Biochemist: A binder that covers a surface of greasy side chains, arginines and exposed backbone has to make up for the water it strips away. That is the problem posed by this site on the nucleoside diphosphate kinase regulator from Burkholderiaceae, and our binder is a nanobody.

Target sequence: MTATKTNTATLYLTELDVTRLERIASRADSAQLEDMLDSLLARATIVAPEEIPTDVVTMNTRLVCNLPGEQAPRNWTLVYPDAADFDAGRLSVLSPVGQALLGARAGQTVSYRLPDGREQQVSVAGIAFQPEASGQYTL

Starting nanobody: EVQLVESGGGLVQAGGSLRLFCAASGFTFRHYAYAWLRQAPGKRREWVALIFIGGNAQYADSVKDRFTISRDNAKNTVSLQMNSLKPEDTAIYFCARFDWDPDLLWGQGTQVTVSS

In silico complex, binder last:
């Protein structure tokens, strides 16, 4: 994104999600997760779970995505690594697509790199379930 | 006590229109996204339309431009306006609420029958 095309919307992360991700990064000694967190935290406004906008992809958010060239939408839940289950649509936040989706807003298009080096785009069609919107602040 | 109850189904001639309603109770309606799904005899349940928390919608290609999903947060209802109905639209239509778990909360369904 160029400066003239940069999304100026505030990037929100919840206090709980940040705390949990920092704990996982510390235990796993994961340079990948540490780099992701550093990038997000440089831009983020950290809020209590009760204050997160309902259009933000938070941890444990279920979202519907569209990929270029596909007519059927994808139904994904962004989860912590220990809850990952590819066949059930539970995407680890450590996966390339998961990293791109954390903090994304409904209507946004994000990019990630496939294992073979190709870049892929995904559009967030909408939020199907956000724990915070349902009042489940510690899910 | 958490319930979704569908209504508005019936028999209609091809080319006709029908409006389905889904009444929600036992939870805070505006906090969730909803879907309409359908199941024809001998077929798997398929999604028809989704309406997200923010009110934007998405449709299966087979119903795009003919069906409209909407939500009324004041009345706790989801509706499906079905126009230009075809015999292929004959099915039991289910209202569903999204949750964290991949399973959906379902209503009991309402039958729509489109005669040629």
């Amino acid at each position: 994104m160029t400066a003239t095309k940069t999304n100026t919307a505030t990037l929100y992360l919840t206090e709980l999600d940040v705390t949990r991700l920092e704990r996982i990064a510390s235990r796993a000694d994961s340079a990948q997760l540490e780099d992701m967190l550093d990038s997000l935290l440089a831009r983020a406004t950290i809020v209590a779970p009760e204050e997160i906008p309902t259009d933000v992809v938070t941890m444990n958010t279920r979202l519907v995505c569209n990929l270029p060239g596909e007519q059927a939408p994808r139904n994904w839940t962004l989860v912590y690594p220990d809850a990952a289950d590819f066949d059930a649509g539970r995407l680890s936040v450590l996966s390339p697509v998961g990293q791109a989706l954390l903090g994304a807003r409904a209507g946004q298009t994000v990019s990630y790199r496939l294992p073979d080096g190709r870049e892929q785009q995904v559009s967030v069609a909408g939020i199907a379930f956000q724990p915070e919107a349902s009042g489940q602040y510690t899910l | 006590e958490v319930q979704l109850v569908e209504s508005g189904g019936g028999l209609v001639q091809a080319g006709g229109s029908l409006r389905l309603f889904c009444a929600a109770s036992g939870f805070t309606f505006r906090h969730y996204a909803y879907a309409w799904l359908r199941q024809a005899p001998g077929k798997r349940r398929e999604w028809v339309a989704l309406i997200f928390i923010g009110g934007n919608a998405q449709y299966a290609d087979s119903v795009k431009d003919r069906f409209t999903i909407s939500r009324d947060n004041a009345k706790n209802t989801v509706s499906l306006q079905m126009n230009s109905l075809k015999p292929e639209d004959t099915a039991i239509y289910f209202c569903a609420r999204f949750d964290w778990d991949p399973d959906l909360l379902w209503g009991q369904g309402t039958q729509v029958t489109v005669s040629s």

Structural biologist: Every structure and outcome here is computed, with no experimental confirmation. Numbering runs sequentially along each chain, not by an antibody scheme. Each variant is built on and compared with the working design, the best so far.

Biochemist: The binder's Phe52, in CDR2, rests on target Val64, Ala125, Gly126 and Ile127. Does p.Phe52Tyr weaken the interaction?

Structural biologist: Yes, it is predicted to, and no reliable pose emerges. This apolar patch may leave the added hydroxyl without a partner.

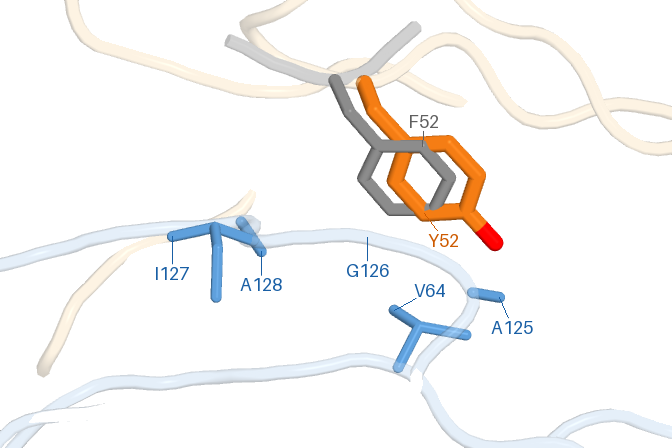
Position of p.Phe52Tyr beside target Val64 and Ala125 to Ala128, with the old side chain gray, the new one orange and target residues blue. These views use one predicted model apiece and draw its polar contacts as dashes; the text follows the consensus of the predictions, so the two can differ.

Biochemist: In CDR3, Asp99 hydrogen-bonds through its backbone to target Arg62. Judge p.Asp99Glu: does binding drop?

Structural biologist: No, predicted binding climbs sharply, and this becomes the working design. The backbone bond persists, and binder Ile53 gains packing and a backbone bond with target Ile127, though some contacts elsewhere go. The longer acid may sit better near the arginine.

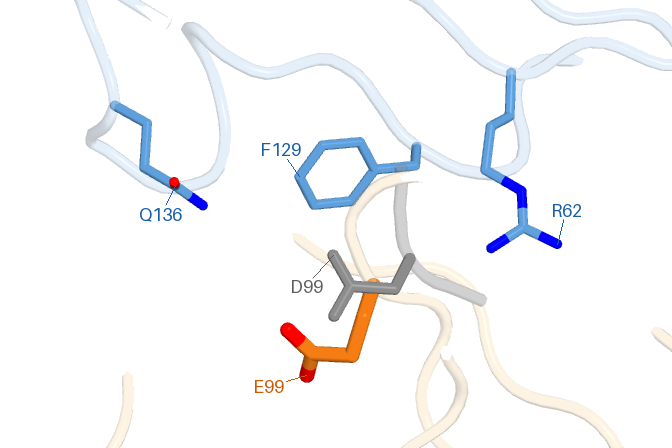
View of p.Asp99Glu with target Arg62, Phe129 and Gln136.

Biochemist: Binder Asp101 lies against target Arg62 and Thr77 and forms a salt bridge with Arg90. Does p.Asp101Gly make the binder stick better?

Structural biologist: No, modelled binding worsens. Glycine offers only a backbone bond to target Arg62, so losing the salt bridge is a likely cost.

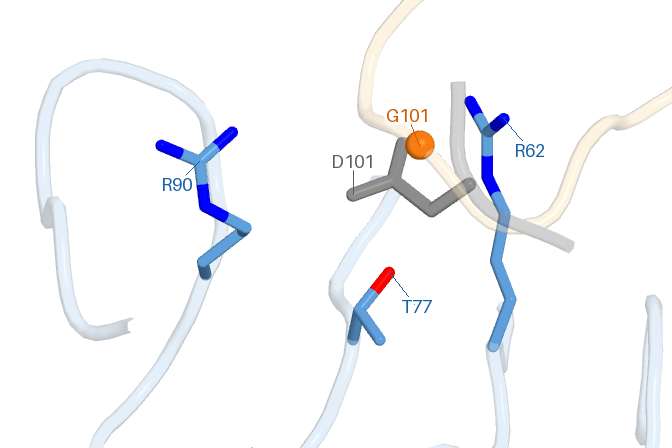
View of p.Asp101Gly with target Arg62, Thr77 and Arg90.

Biochemist: Binder Glu99 has that backbone bond to target Arg62. Following p.Glu99His, how does the binder compare?

Structural biologist: It is predicted to bind far worse, and cannot be placed with confidence. Histidine keeps the backbone but lacks the negative charge that probably suits the arginine.

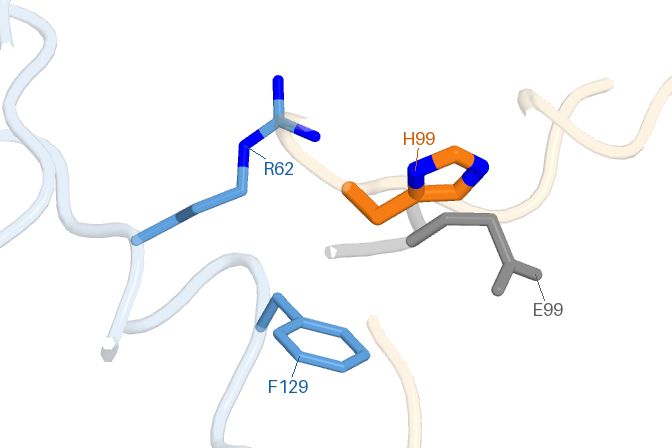
Overlay of p.Glu99His on the earlier pose, with target Arg62 and Phe129.

Biochemist: Binder Ile53 packs and bonds with target Ile127, and Glu99 bonds to Arg62. True or false: p.Ile53Leu with p.Glu99Lys favors binding.

Structural biologist: False; the pair is predicted to disfavor it strongly, leaving no dependable pose. Lysine could repel the arginine, but the two effects cannot be separated.

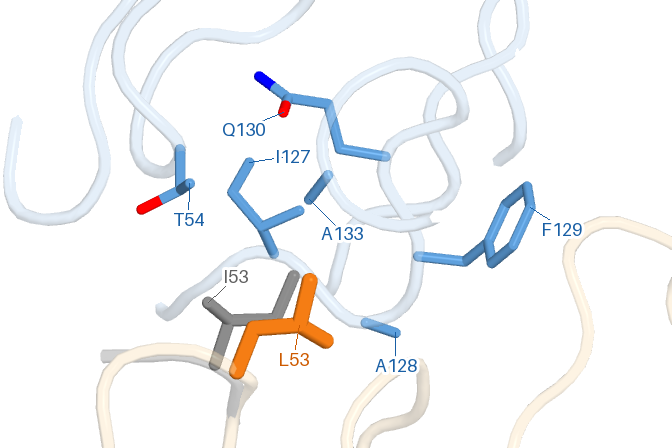
View of p.Ile53Leu with target Ile127, Ala128 and Phe129.

Biochemist: In CDR1, Tyr32 touches target Ser134. What is the effect of p.Tyr32Phe?

Structural biologist: Neutral, as computed, so tyrosine stays. Phenylalanine makes the same contact, suggesting that the hydroxyl adds little.

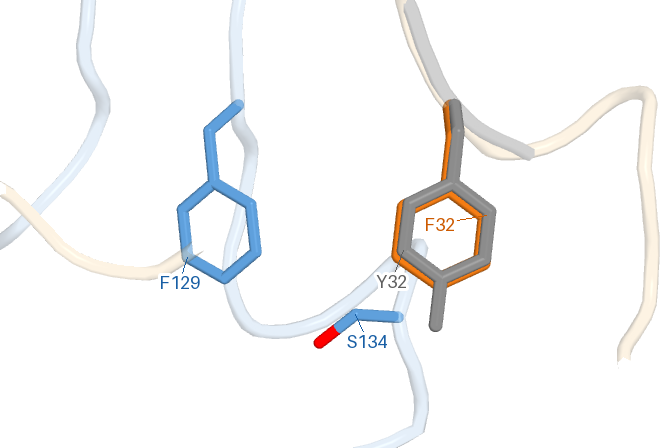
View of p.Tyr32Phe with target Phe129 and Ser134.

Biochemist: Binder His31 sits against target Ala133 and hydrogen-bonds to its backbone. Does p.His31Met weaken the interaction?

Structural biologist: Yes, the predicted weakening is large, and the pose becomes uncertain. Methionine probably cannot replace the ring's hydrogen bond.

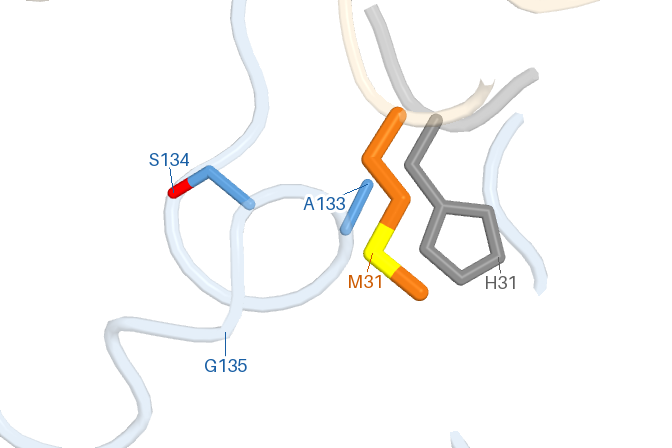
View of p.His31Met with target Ala133, Ser134 and Gly135.

Biochemist: Return to binder Tyr32, against target Ser134. With p.Tyr32Val, does binding drop?

Structural biologist: Yes, it drops in the prediction. Valine touches target Phe129 instead, and binder Ala33 and Ile53 gain contacts, so the contacts alone don't explain it. Since phenylalanine is tolerated, the ring may matter.

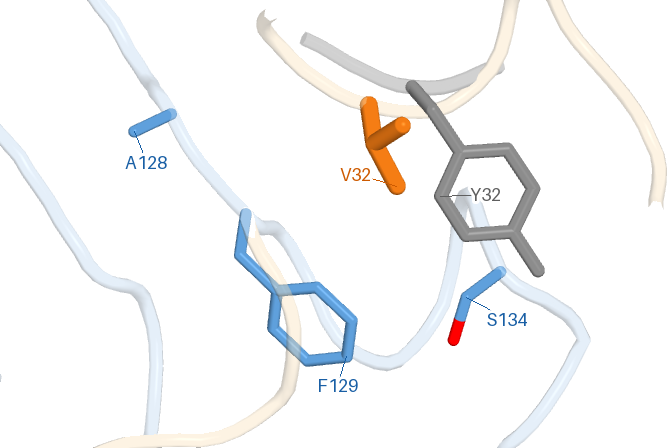
View of p.Tyr32Val with target Ala128, Phe129 and Ser134.

Biochemist: Binder Glu99 still bonds through its backbone to target Arg62. Does p.Glu99Ile improve the grip?

Structural biologist: No, expected binding is much worse, with no trustworthy pose. A branched hydrocarbon is presumably a poor neighbor for that charge.

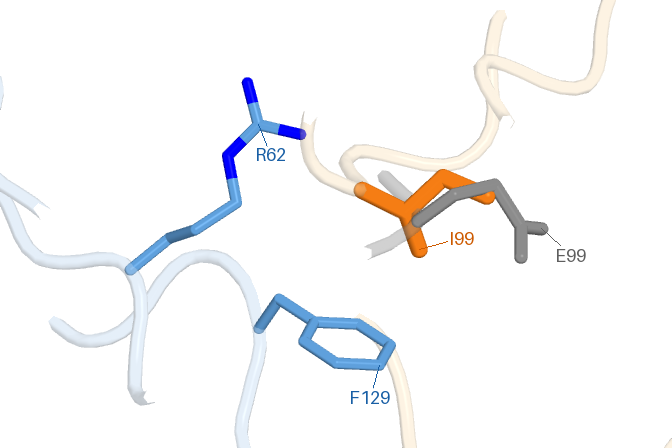
Overlay of p.Glu99Ile on the earlier pose, with target Arg62 and Phe129.

Biochemist: Binder Trp100 packs against target Asn60, Phe129 and Leu139. How does p.Trp100Tyr compare?

Structural biologist: It is predicted to bind better, and joins the working design. Tyrosine touches the same residues, so the contacts give no explanation; perhaps the smaller ring fits more easily.

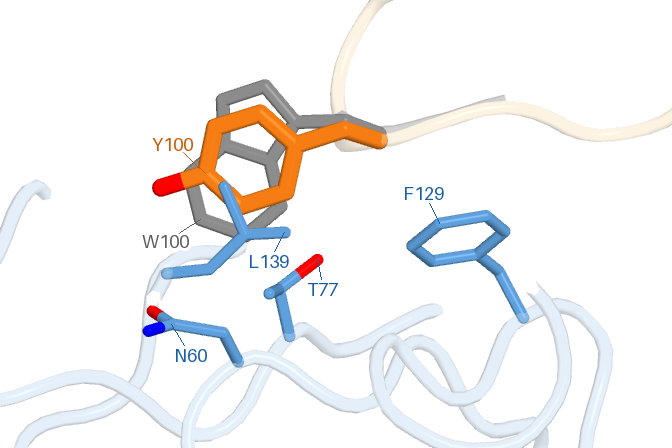
View of p.Trp100Tyr with target Asn60, Thr77, Phe129 and Leu139.

Biochemist: Binder Phe52 covers target Val64 and Ala125 to Ile127, while binder Phe98 lies on target Arg62 and Ala128. True or false: p.Phe52Gln with p.Phe98Glu favors binding.

Structural biologist: False; modelled binding falls steeply and no convincing pose remains. Two polar replacements probably sacrifice apolar packing, though neither can be blamed alone.

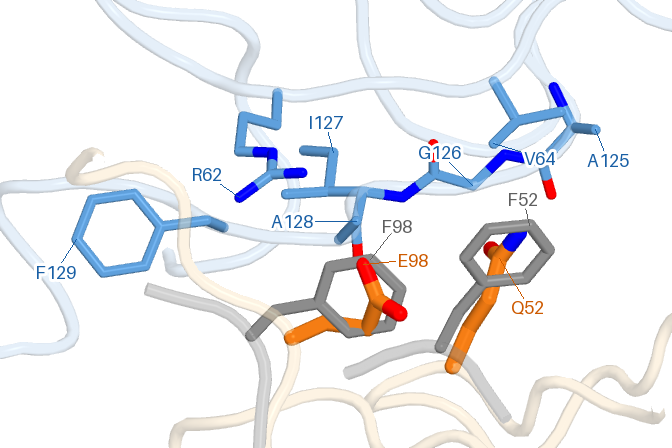
Overlay of p.Phe52Gln and p.Phe98Glu on the earlier pose, with target Arg62, Val64 and Ala125 to Phe129.

Biochemist: In CDR3, Pro102 grazes target Arg62 and Arg90, and Leu104 just reaches Arg62. What is the effect of p.Pro102Asp with p.Leu104Tyr?

Structural biologist: Strongly negative, by prediction. Asp102 forms a salt bridge with target Arg62, and Tyr104 brushes target Arg62 and Asn75. But binder Asp101 loses its packing and its bridge to target Arg90, which may outweigh the gain.

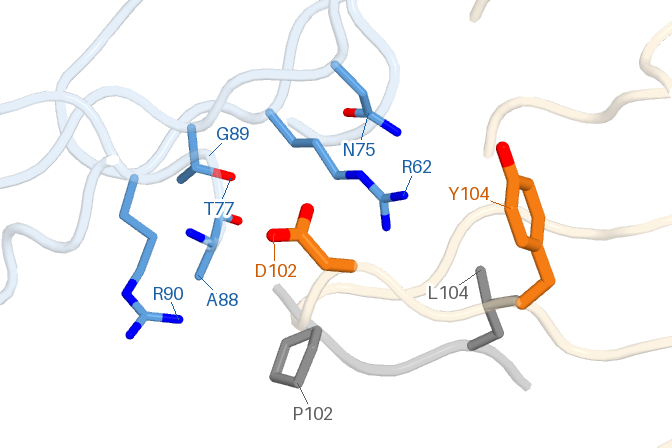
View of p.Pro102Asp and p.Leu104Tyr with target Arg62, Asn75, Thr77 and Arg90.

Biochemist: Binder Asp101 contacts target Arg62, hydrogen-bonds to Thr77 and pairs with Arg90, while binder Leu104 skims target Arg62. Does p.Asp101Gly with p.Leu104Tyr weaken the interaction?

Structural biologist: Yes, the computed loss is large. Gly101 makes a backbone bond to target Arg62, and Tyr104 again hardly engages. New contacts from binder Trp47, Leu50 and Gln58 apparently cannot compensate, though each substitution's share is unclear.

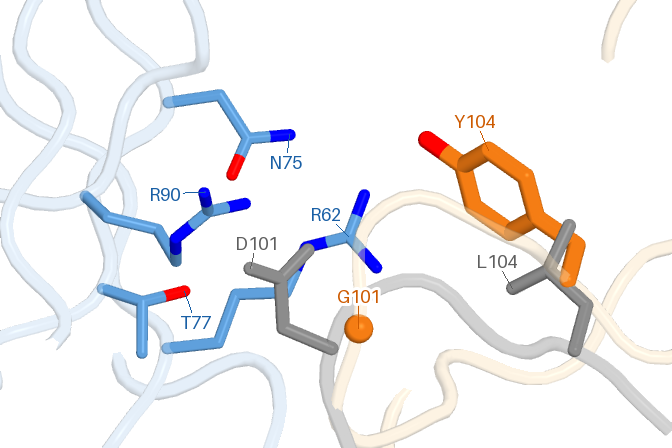
View of p.Asp101Gly and p.Leu104Tyr with target Arg62, Asn75, Thr77 and Arg90.

Biochemist: Take binder Pro102, lightly touching target Arg62 and Arg90. With p.Pro102Asp alone, does binding drop?

Structural biologist: Yes, predicted binding drops a long way. Asp102 takes over the salt bridge to target Arg90, and binder Asp101 again loses its contacts. The adjacent acids may compete or repel each other.

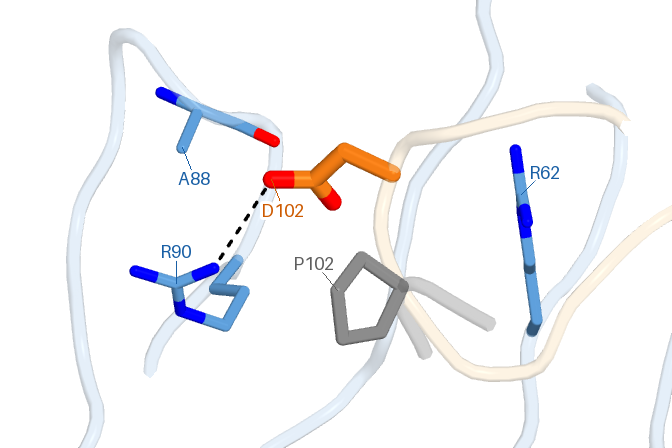
View of p.Pro102Asp with target Arg62, Ala88 and Arg90.

Biochemist: Binder Asp101 holds target Arg62, Thr77 and Arg90, and Pro102 grazes both arginines. Does p.Asp101Gly with p.Pro102Asp make the binder stick better?

Structural biologist: Yes, modelled binding improves, and both enter the working design. The pose shifts. Gly101 bonds through its backbone to target Thr77, while Asp102 makes backbone bonds to target Asn75 and Ala88 and packs on Ala88 and Gly89. Each substitution scores worse alone, so the gain belongs to the pair. Glycine probably frees the loop to reseat and removes the competing acid.

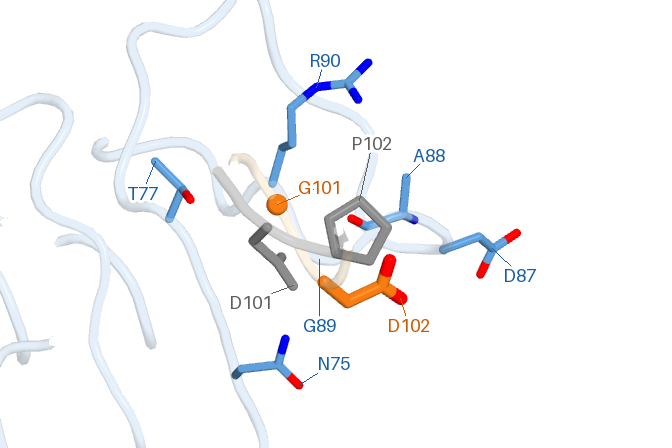
View of p.Asp101Gly and p.Pro102Asp, the old binder overlaid on the new pose, with target Asn75, Thr77, Ala88 and Gly89.

Biochemist: Binder Gln58 hydrogen-bonds to target Asn66, and Asp102 has those contacts with target Asn75, Ala88 and Gly89. How does p.Gln58Arg with p.Asp102Ile compare?

Structural biologist: It is expected to bind far worse, with no credible pose. Arginine may disrupt the hydrogen bond, or isoleucine may crowd the loop; this variant cannot tell us which.

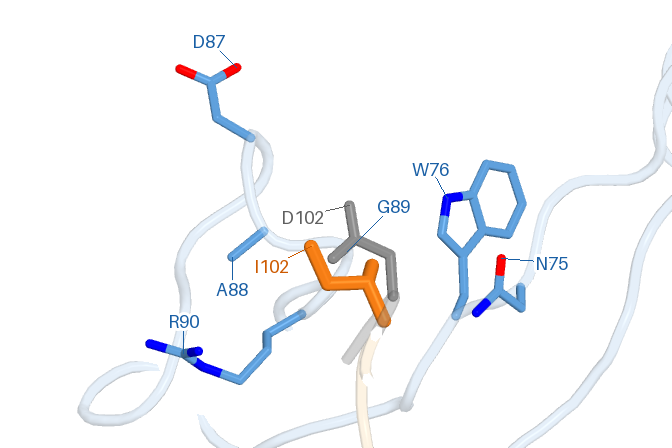
Overlay of p.Asp102Ile on the earlier pose, with target Asn75, Ala88 and Gly89.

Biochemist: Binder Glu99 now forms a salt bridge with target Arg62. True or false: p.Glu99Asn favors binding.

Structural biologist: False; it is predicted to disfavor binding heavily. The pose moves, Asn99 makes only a backbone bond to target Arg62, and binder Ala33, Trp47 and Leu50 lose contacts. With aspartate also trailing glutamate, both charge and reach seem to count.

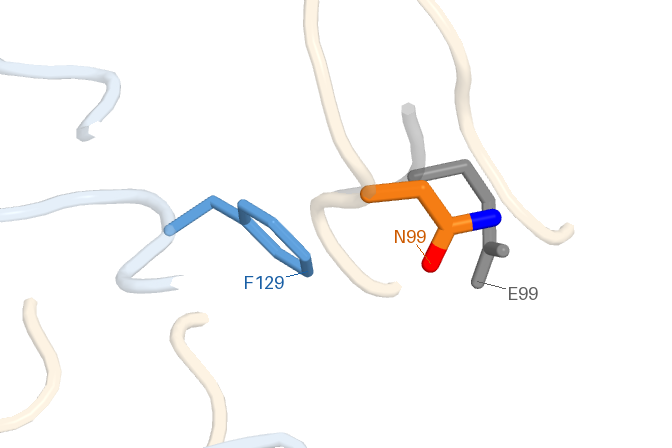
View of p.Glu99Asn, the old binder overlaid on the new pose, with target Phe129.

Biochemist: Which design comes out best overall?

Structural biologist: The one carrying p.Asp99Glu, p.Trp100Tyr, p.Asp101Gly and p.Pro102Asp. Its modelled interface is confident, and it is predicted to bind far better than the start.

Final nanobody: EVQLVESGGGLVQAGGSLRLFCAASGFTFRHYAYAWLRQAPGKRREWVALIFIGGNAQYADSVKDRFTISRDNAKNTVSLQMNSLKPEDTAIYFCARFEYGDDLLWGQGTQVTVSS

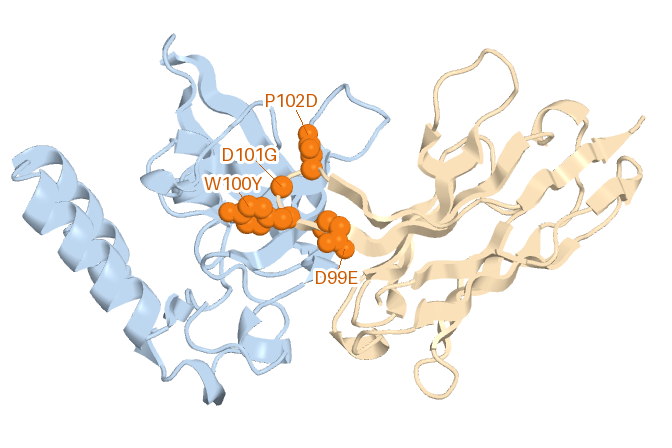
The final complex, with the target pale blue, the binder pale orange and the substituted side chains as orange spheres.

Biochemist: So what does this target want from a binder?

Structural biologist: The predictions favor apolar cover for target Val64 and Ala125 to Ala128, supplied by binder Leu50, Phe52, Ile53 and Phe98. In CDR1 they favor histidine at 31 and an aromatic ring at 32, near target Ser134 and Phe129. In CDR3 they favor glutamate at 99 facing target Arg62, and tyrosine at 100, which ends up on target Thr77, Val79 and Arg90. Binder Gly101 and Asp102 are favored only together, bonding through their backbones to target Thr77, Asn75 and Ala88.

They argue against polar groups at binder position 52, uncharged or basic residues at 99, and adjacent acids at 101 and 102. A new salt bridge is no guarantee of better predicted binding when it displaces a neighbor's contacts.